# Nanobody edits against a Bacteroidales N-terminal domain-containing protein

Target, an N-terminal domain-containing protein from Bacteroidales (possibly a single domain of it): METTAKKQISERQLSVIREKRNRLKEISAPFKALVKDGEINTINQGLTALYASQGHSDLKTLRQWNEAGKRVKKGEHALLLWGKPKGRKRREQPEDGREVDSLDFFPICFVFSVDQVEDRRA

Starting nanobody, numbered sequentially along the chain: QVQLVESGGGLVQTGDSLRLSCAASGRLINVLVEGWFRQAPGKERELVAAINLIKGSTYYADFAKGRFTISRDNAKNMLYLRMSSLKPEDTAVYYCAAGQSPRIPPNPEKYDYWGQGTQVTVSS

Modelled complex:
């Protein structure tokens, strides 16, 4: 019972993360092309501009906002950026010869804008 | 509905300067390029100047280089076109436009938001 419940939660969490990664890859595609052409430096530079166009500026992680004396407003959802690769480079070679997408080595970074946060105490 | 509204047009003489302004009534969702187009009677609408919102890179049509300056006030959410050394051939309706493409597209069909236009008339 308890082991099955933990497995179901873990599988739901993995599915949500996979969905968010797929969405992040989709919105990153135009900026990946611009990075390839040398027109912008990073995909996150493009994503940051896109989020600014949606009213979101000053992007920080939840930890960073908490350290700044802020908290996320109820009902707000995180914005997605590409994070720093964790640990050593993965040693993997596709067994079937498929190309590995370079974005597969980057974790998702969850951030919130200044418009999504509020002072912790009045 | 978000609307773009131009202002600052009018009748001026050759050699005068004029500043056009463009305001949005709200936030333009997913916009990454803003610019100015113009259309003279009997001619097609043409790109005058544009700015990329990712890096602030600017584009100017050949006829505008050295005479026109596009700029943006991010705090006020205002787009400007400062026109100097105006000539009779600059007479046109000037339109503010915004697009979702991360590249500056020359074709008007690639812009998603448009103002109603402001008339600029330059007399001899």
């Amino acid at each position: 019972m308890e082991t099955t419940a933990k497995k179901q939660i873990s599988e739901r969490q993995l599915s949500v993360i996979r969905e968010k990664r797929n969405r992040l890859k989709e919105i990153s595609a135009p900026f990946k092309a611009l990075v390839k052409d040398g027109e912008i430096n990073t995909i996150n530079q493009g994503l940051t501009a896109l989020y600014a166009s949606q009213g979101h500026s000053d992007l920080k992680t939840l930890r960073q906002w908490n350290e700044a004396g802020k908290r996320v407003k109820k009902g707000e959802h995180a914005l997605l950026l590409w994070g720093k690769p964790k640990g050593r480079k993965r040693r993997e070679q596709p067994e079937d010869g498929r190309e590995v997408d370079s974005l597969d080595f980057f974790p998702i970074c969850f951030v919130f804008s200044v418009d999504q946060v509020e002072d912790r105490r009045a | 509905q978000v609307q773009l509204v131009e202002s600052g047009g009018g009748l001026v003489q050759t050699g005068d300067s004029l500043r056009l302004s463009c305001a949005a009534s709200g936030r333009l969702i997913n916009v990454l390029v803003e610019g100015w187009f113009r259309q003279a009677p009997g001619k097609e609408r043409e790109l005058v100047a544009a700015i990329n919102l990712i890096k602030g890179s600017t584009y100017y049509a050949d006829f505008a280089k050295g005479r026109f300056t596009i700029s943006r006030d991010n705090a006020k959410n205002m787009l400007y076109l400062r026109m100097s050394s105006l000539k009779p051939e600059d007479t046109a309706v000037y339109y503010c436009a915004a697009g979702q493409s991360p590249r500056i597209p020359p074709n008007p069909e690639k812009y998603d938001y448009w103002g109603q236009g402001t008339q600029v008339t330059v007399s001899s």

All structures and binding changes are computed rather than measured, with each outcome reflecting how a structure prediction model scores the variant's interface.

## L53F/R103A

The variant L53F/R103A ranks far lower than its parent, the starting design. In the parent, L53 of CDR2 only grazes target A49, while R103 of CDR3 rests against target L34 and forms salt bridges with D37 and E39. The variant has no reliable pose. Alanine cannot make those bridges, and phenylalanine adds bulk, but their effects cannot be separated.

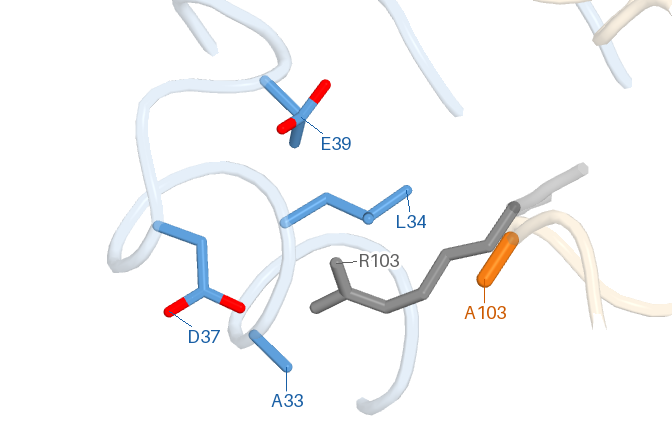
R103A near target A33, L34, D37 and E39, with the old side chain gray, the new one orange and target residues blue. These views use one predicted model apiece and draw its polar contacts as dashes; the text goes by what most predictions agree on, which may be fewer bonds.

## V31H

The predicted effect of V31H is strongly negative. V31 in CDR1 makes only marginal contact with target S53, and the model cannot place the histidine variant with confidence. So slight a contact does not explain the loss.

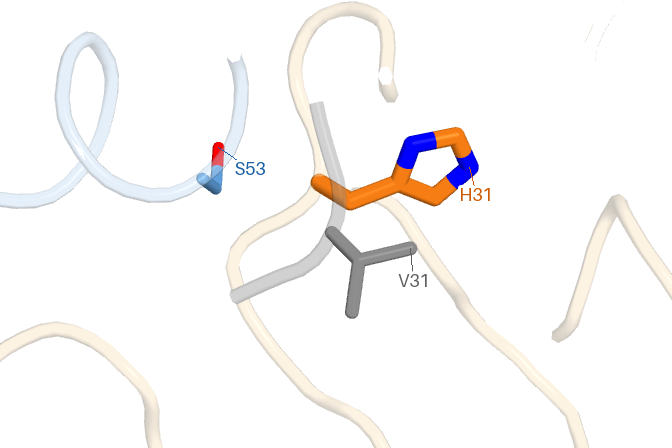
V31H beside target S53.

## L53R

L53R is far inferior by the score. A leucine that brushes target A49 becomes long and charged, and no dependable pose emerges. The site may have little room for arginine.

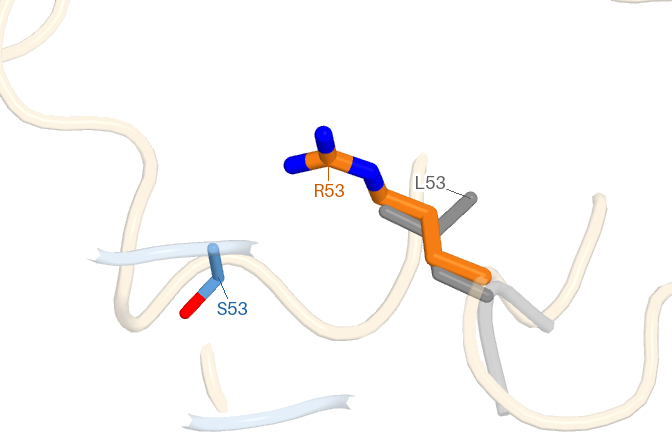
L53R near target S53, with the variant laid onto the parent's pose.

## I54L

I54L ranks far below the parent. I54 in CDR2 packs against target F31, Q45, G46 and A49, whereas the leucine variant's placement is uncertain. Since the two side chains share size and hydrophobicity, the fit probably depends on isoleucine's branching close to the backbone.

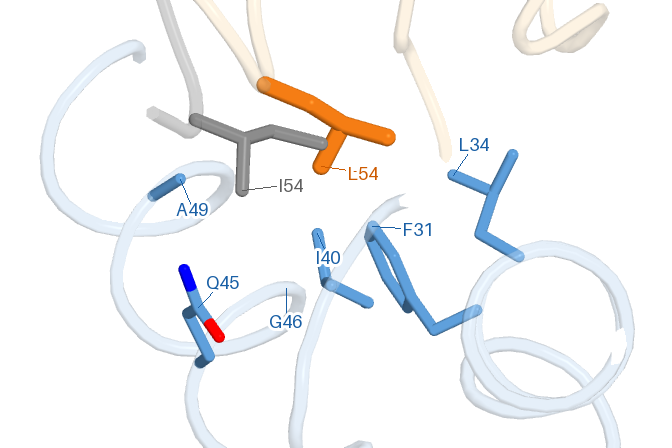
I54L among target F31, L34, I40, Q45, G46 and A49.

## L53I

The converse exchange one position earlier, L53I, also has a large negative predicted effect. Leucine's light touch on target A49 gives way to an unresolved pose. Size and charge cannot account for this, so leucine's shape may help support the CDR2 loop.

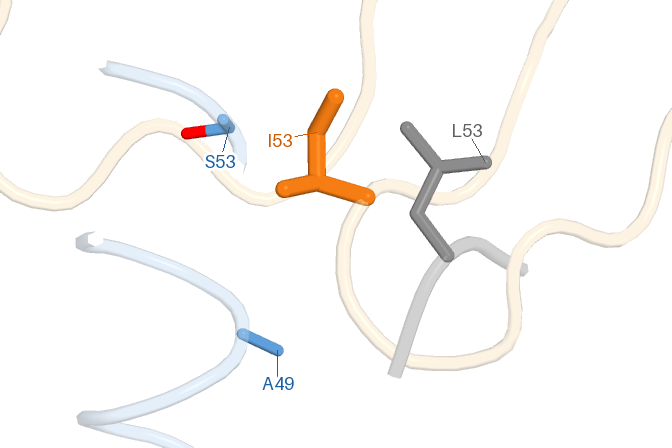
L53I near target A49 and S53.

## R103K

R103K ranks lower than the parent. Lysine retains the charge that pairs R103 with target D37 and E39, yet the variant is not confidently docked. Arginine's broad guanidinium group may span two carboxylates better than a single ammonium group can.

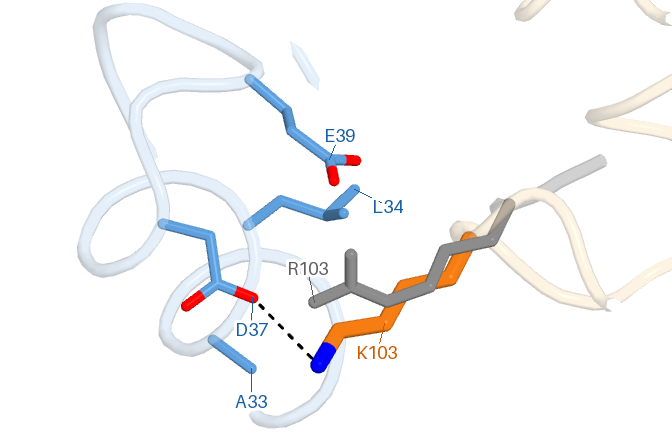
R103K facing target A33, L34, D37 and E39.

## I54N

By the score, I54N is much inferior. A polar amide replaces the hydrocarbon lying against target F31 and A49, leaving no trustworthy pose. Asparagine probably offers this patch too little nonpolar surface and is costly to strip of water.

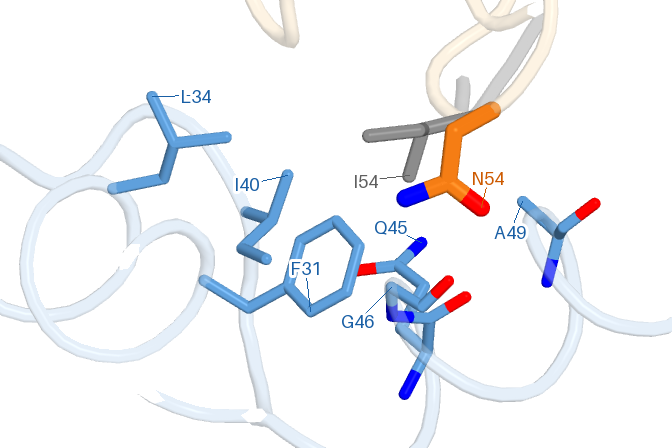
I54N among target F31, L34, I40, Q45, G46 and A49, with the variant laid onto the parent's pose.

## I54H

With I54H, the predicted effect is again strongly negative, and the binding geometry is undetermined. A flat, polar imidazole is likely a poor match for the surface that isoleucine covers around target F31, G46 and A49.

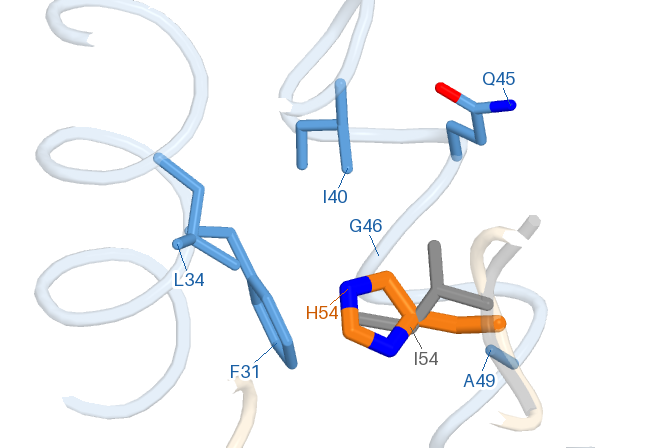
I54H overlaid on the parent's pose, with target F31, L34, I40, Q45, G46 and A49.

## R27N/Q100R

R27N/Q100R ranks higher and becomes the parent. R27 in CDR1 lies against target S53, Q54 and G55, but N27 has no persistent target contact. Neither Q100 nor R100 in CDR3 has one either.

The nanobody's pose shifts. Its L28 gains packing and a backbone hydrogen bond with target Q54, and its I29 reaches target I27. Meanwhile, binder N30 gives up packing on target L50 and hydrogen bonds to S53 and Q54. The benefit may come from this reseating of CDR1, though neither edit can be credited alone.

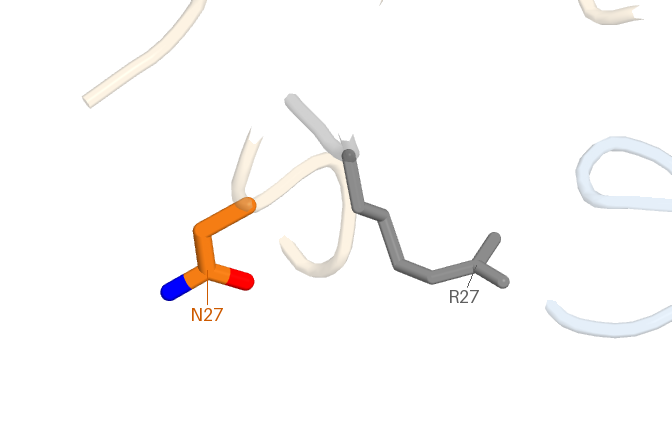
R27N, with the old binder laid onto the new pose and no target residue close enough to draw.

## N30M/R103Y

N30M/R103Y ranks about level with the new parent and is not retained. In CDR1, N30 now just brushes target I27, and methionine packs against it. Y103 trades the salt bridges to target D37 and E39 for packing on L34 and a hydrogen bond to D37. A gain at one site could be masking a loss at the other, or both edits could be neutral. In this setting, at least, the salt bridges are replaceable.

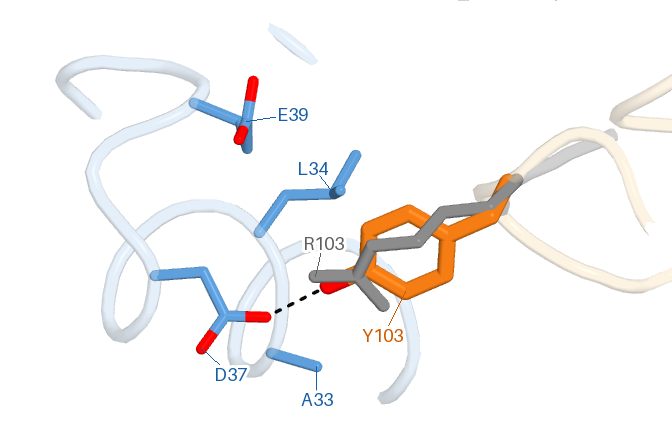
R103Y beside target A33, L34, D37 and E39.

## N30F

The predicted effect of N30F is positive, and the edit is carried forward. Where asparagine scarcely meets target I27, phenylalanine packs against both E26 and I27. The ring plausibly covers nonpolar surface on this helix that the short amide leaves exposed.

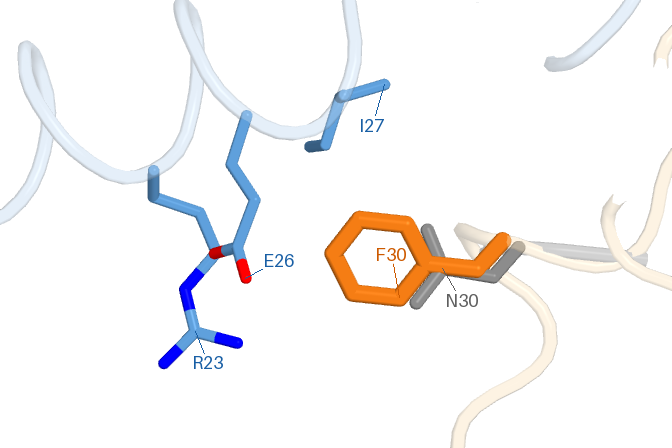
N30F next to target R23, E26 and I27.

## K55L

K55L is superior by the score and joins the parent. In the shifted pose, K55 of CDR2 forms a salt bridge with target E39. Leucine instead packs against target L34 and E39. Burying nonpolar surface appears to be worth more here than the ion pair, perhaps because water competes for the charges and binder R103 already partners E39.

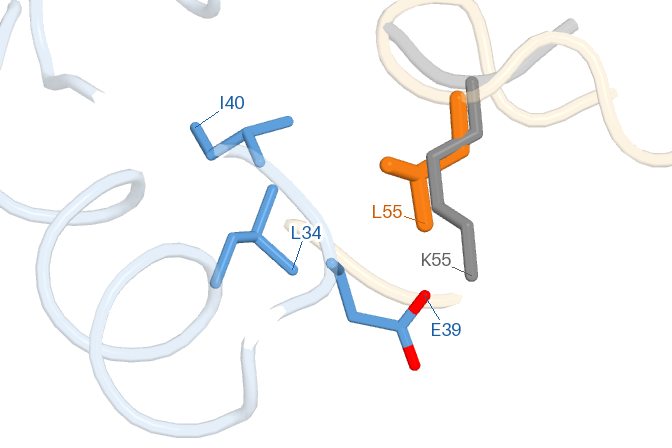
K55L near target L34, E39 and I40.

## L32Y

L32Y leaves the ranking essentially unchanged, so the parent stands. L32 in CDR1 sits against target P30 and F31. Tyrosine keeps both contacts, reaches target L50 and hydrogen-bonds to the backbone of target I27. However, binder I54 loses its packing on target A49, which may cancel those additions.

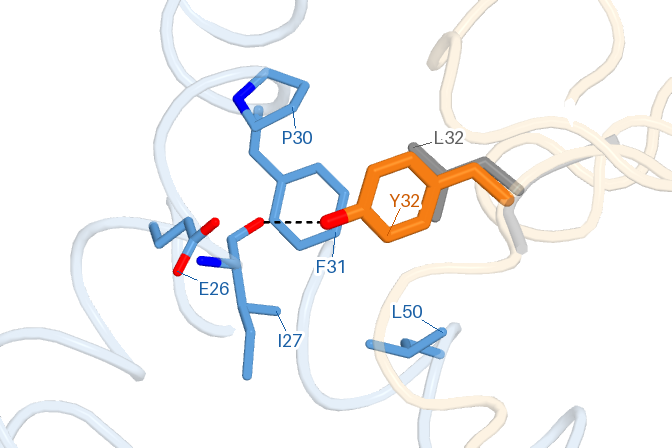
L32Y among target E26, I27, P30, F31 and L50.

## I54K

I54K ranks far lower. The parent's I54 now nestles among target F31, L34, A49 and L50, and the lysine variant yields no credible pose. These nonpolar residues offer no partner for a charge. Together with the leucine, asparagine and histidine variants, this suggests a site selective for both hydrophobicity and shape.

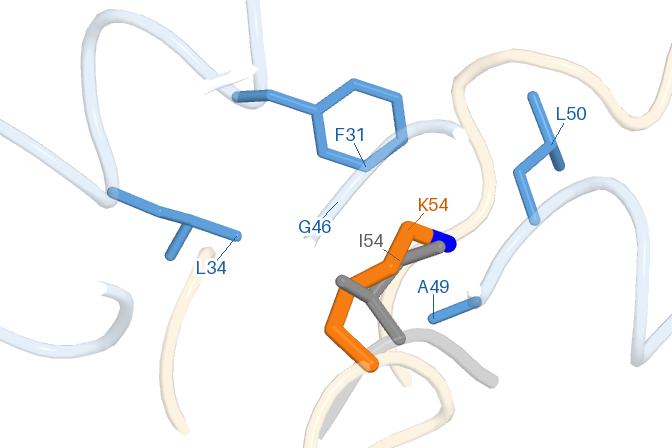
I54K among target F31, L34, G46, A49 and L50.

## L28K/L55Q

L28K/L55Q is markedly inferior by the score. K28 preserves the hydrogen bond to target Q54, as a backbone interaction can survive a side-chain change. Q55 loses leucine's packing on target L34 and only skims E39. That loss is a plausible cause, but a penalty from the new charge in CDR1 cannot be excluded.

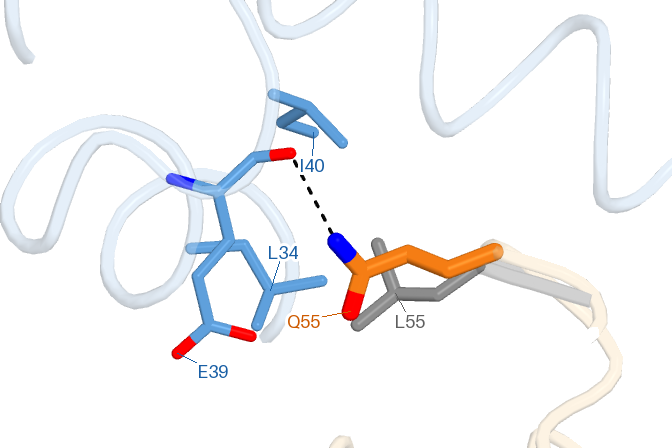
L55Q near target L34, E39 and I40.

## I29Y

The predicted effect of I29Y is roughly neutral, and isoleucine stays. I29 in CDR1 packs against target I27, L50 and Y51. Tyrosine keeps I27 and Y51 while exchanging L50 for Q54 and L79. The site seems to accommodate a larger side chain without rewarding it.

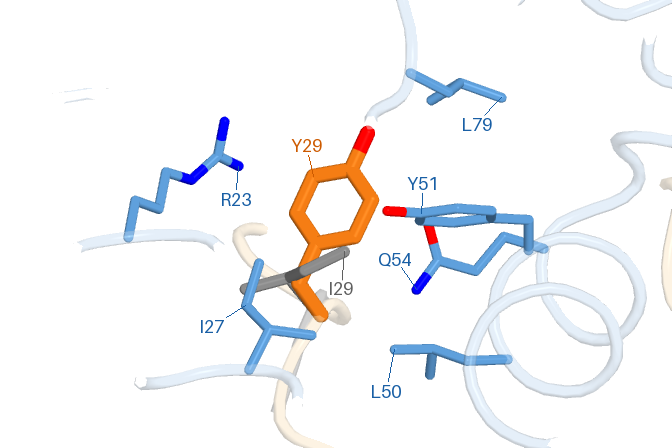
I29Y among target R23, I27, L50, Y51, Q54 and L79.

## I29E/K110E

I29E/K110E ranks about the same as the parent and is not adopted. E29 still packs on target I27 and gains a salt bridge with R23, perhaps offsetting the lost contacts with L50 and Y51. Position 110 in CDR3 has no lasting target contact with either charge, although an indirect effect remains possible.

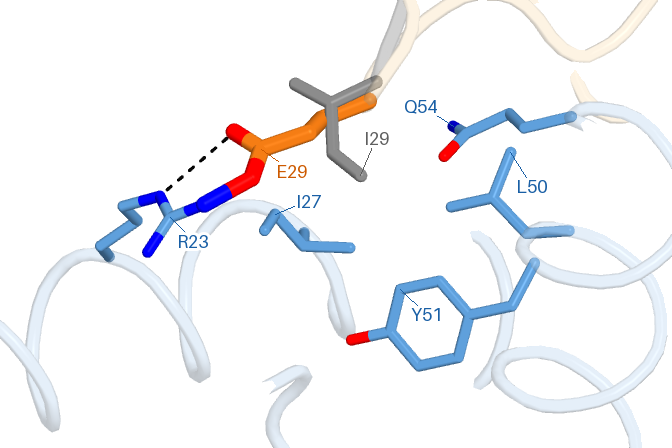
I29E near target R23, I27, L50, Y51 and Q54.

## The resulting design

The best design carries R27N/N30F/K55L/Q100R and ranks far higher than the start, with a confidently predicted interface.

Its sequence is: QVQLVESGGGLVQTGDSLRLSCAASGNLIFVLVEGWFRQAPGKERELVAAINLILGSTYYADFAKGRFTISRDNAKNMLYLRMSSLKPEDTAVYYCAAGRSPRIPPNPEKYDYWGQGTQVTVSS

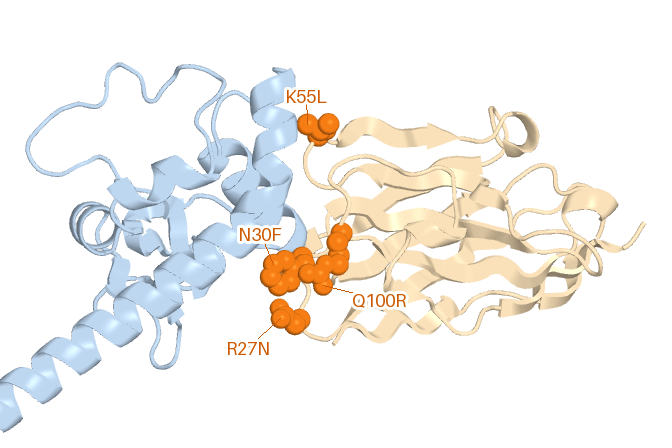
The final complex, with the target pale blue, the binder pale orange and side chains that differ from the start as orange spheres.

## What the target wants

The predictions favor nonpolar packing across the target's helices. At the center, binder I54 fits against target F31, L34, A49 and L50. Binder L32 and P102 extend this packing around target P30, while L55 covers target L34 and E39. An aromatic ring at binder position 30 suits target E26 and I27.

Polar contacts border this core. Binder R103 pairs with target D37 and E39, and the L28 backbone bonds to target Q54. Framework residues R72 and N74, neither of them varied, hydrogen-bond to the target backbone at A52, S53 and G55.

The predictions argue against replacing binder I54 or L53, even with their isomers, and against histidine at 31 or lysine at 103. Leucine is favored over lysine at 55, and probably over glutamine. Binder positions 29 and 32 are more forgiving, accepting tyrosine, but the new contacts it makes bring no clear predicted gain.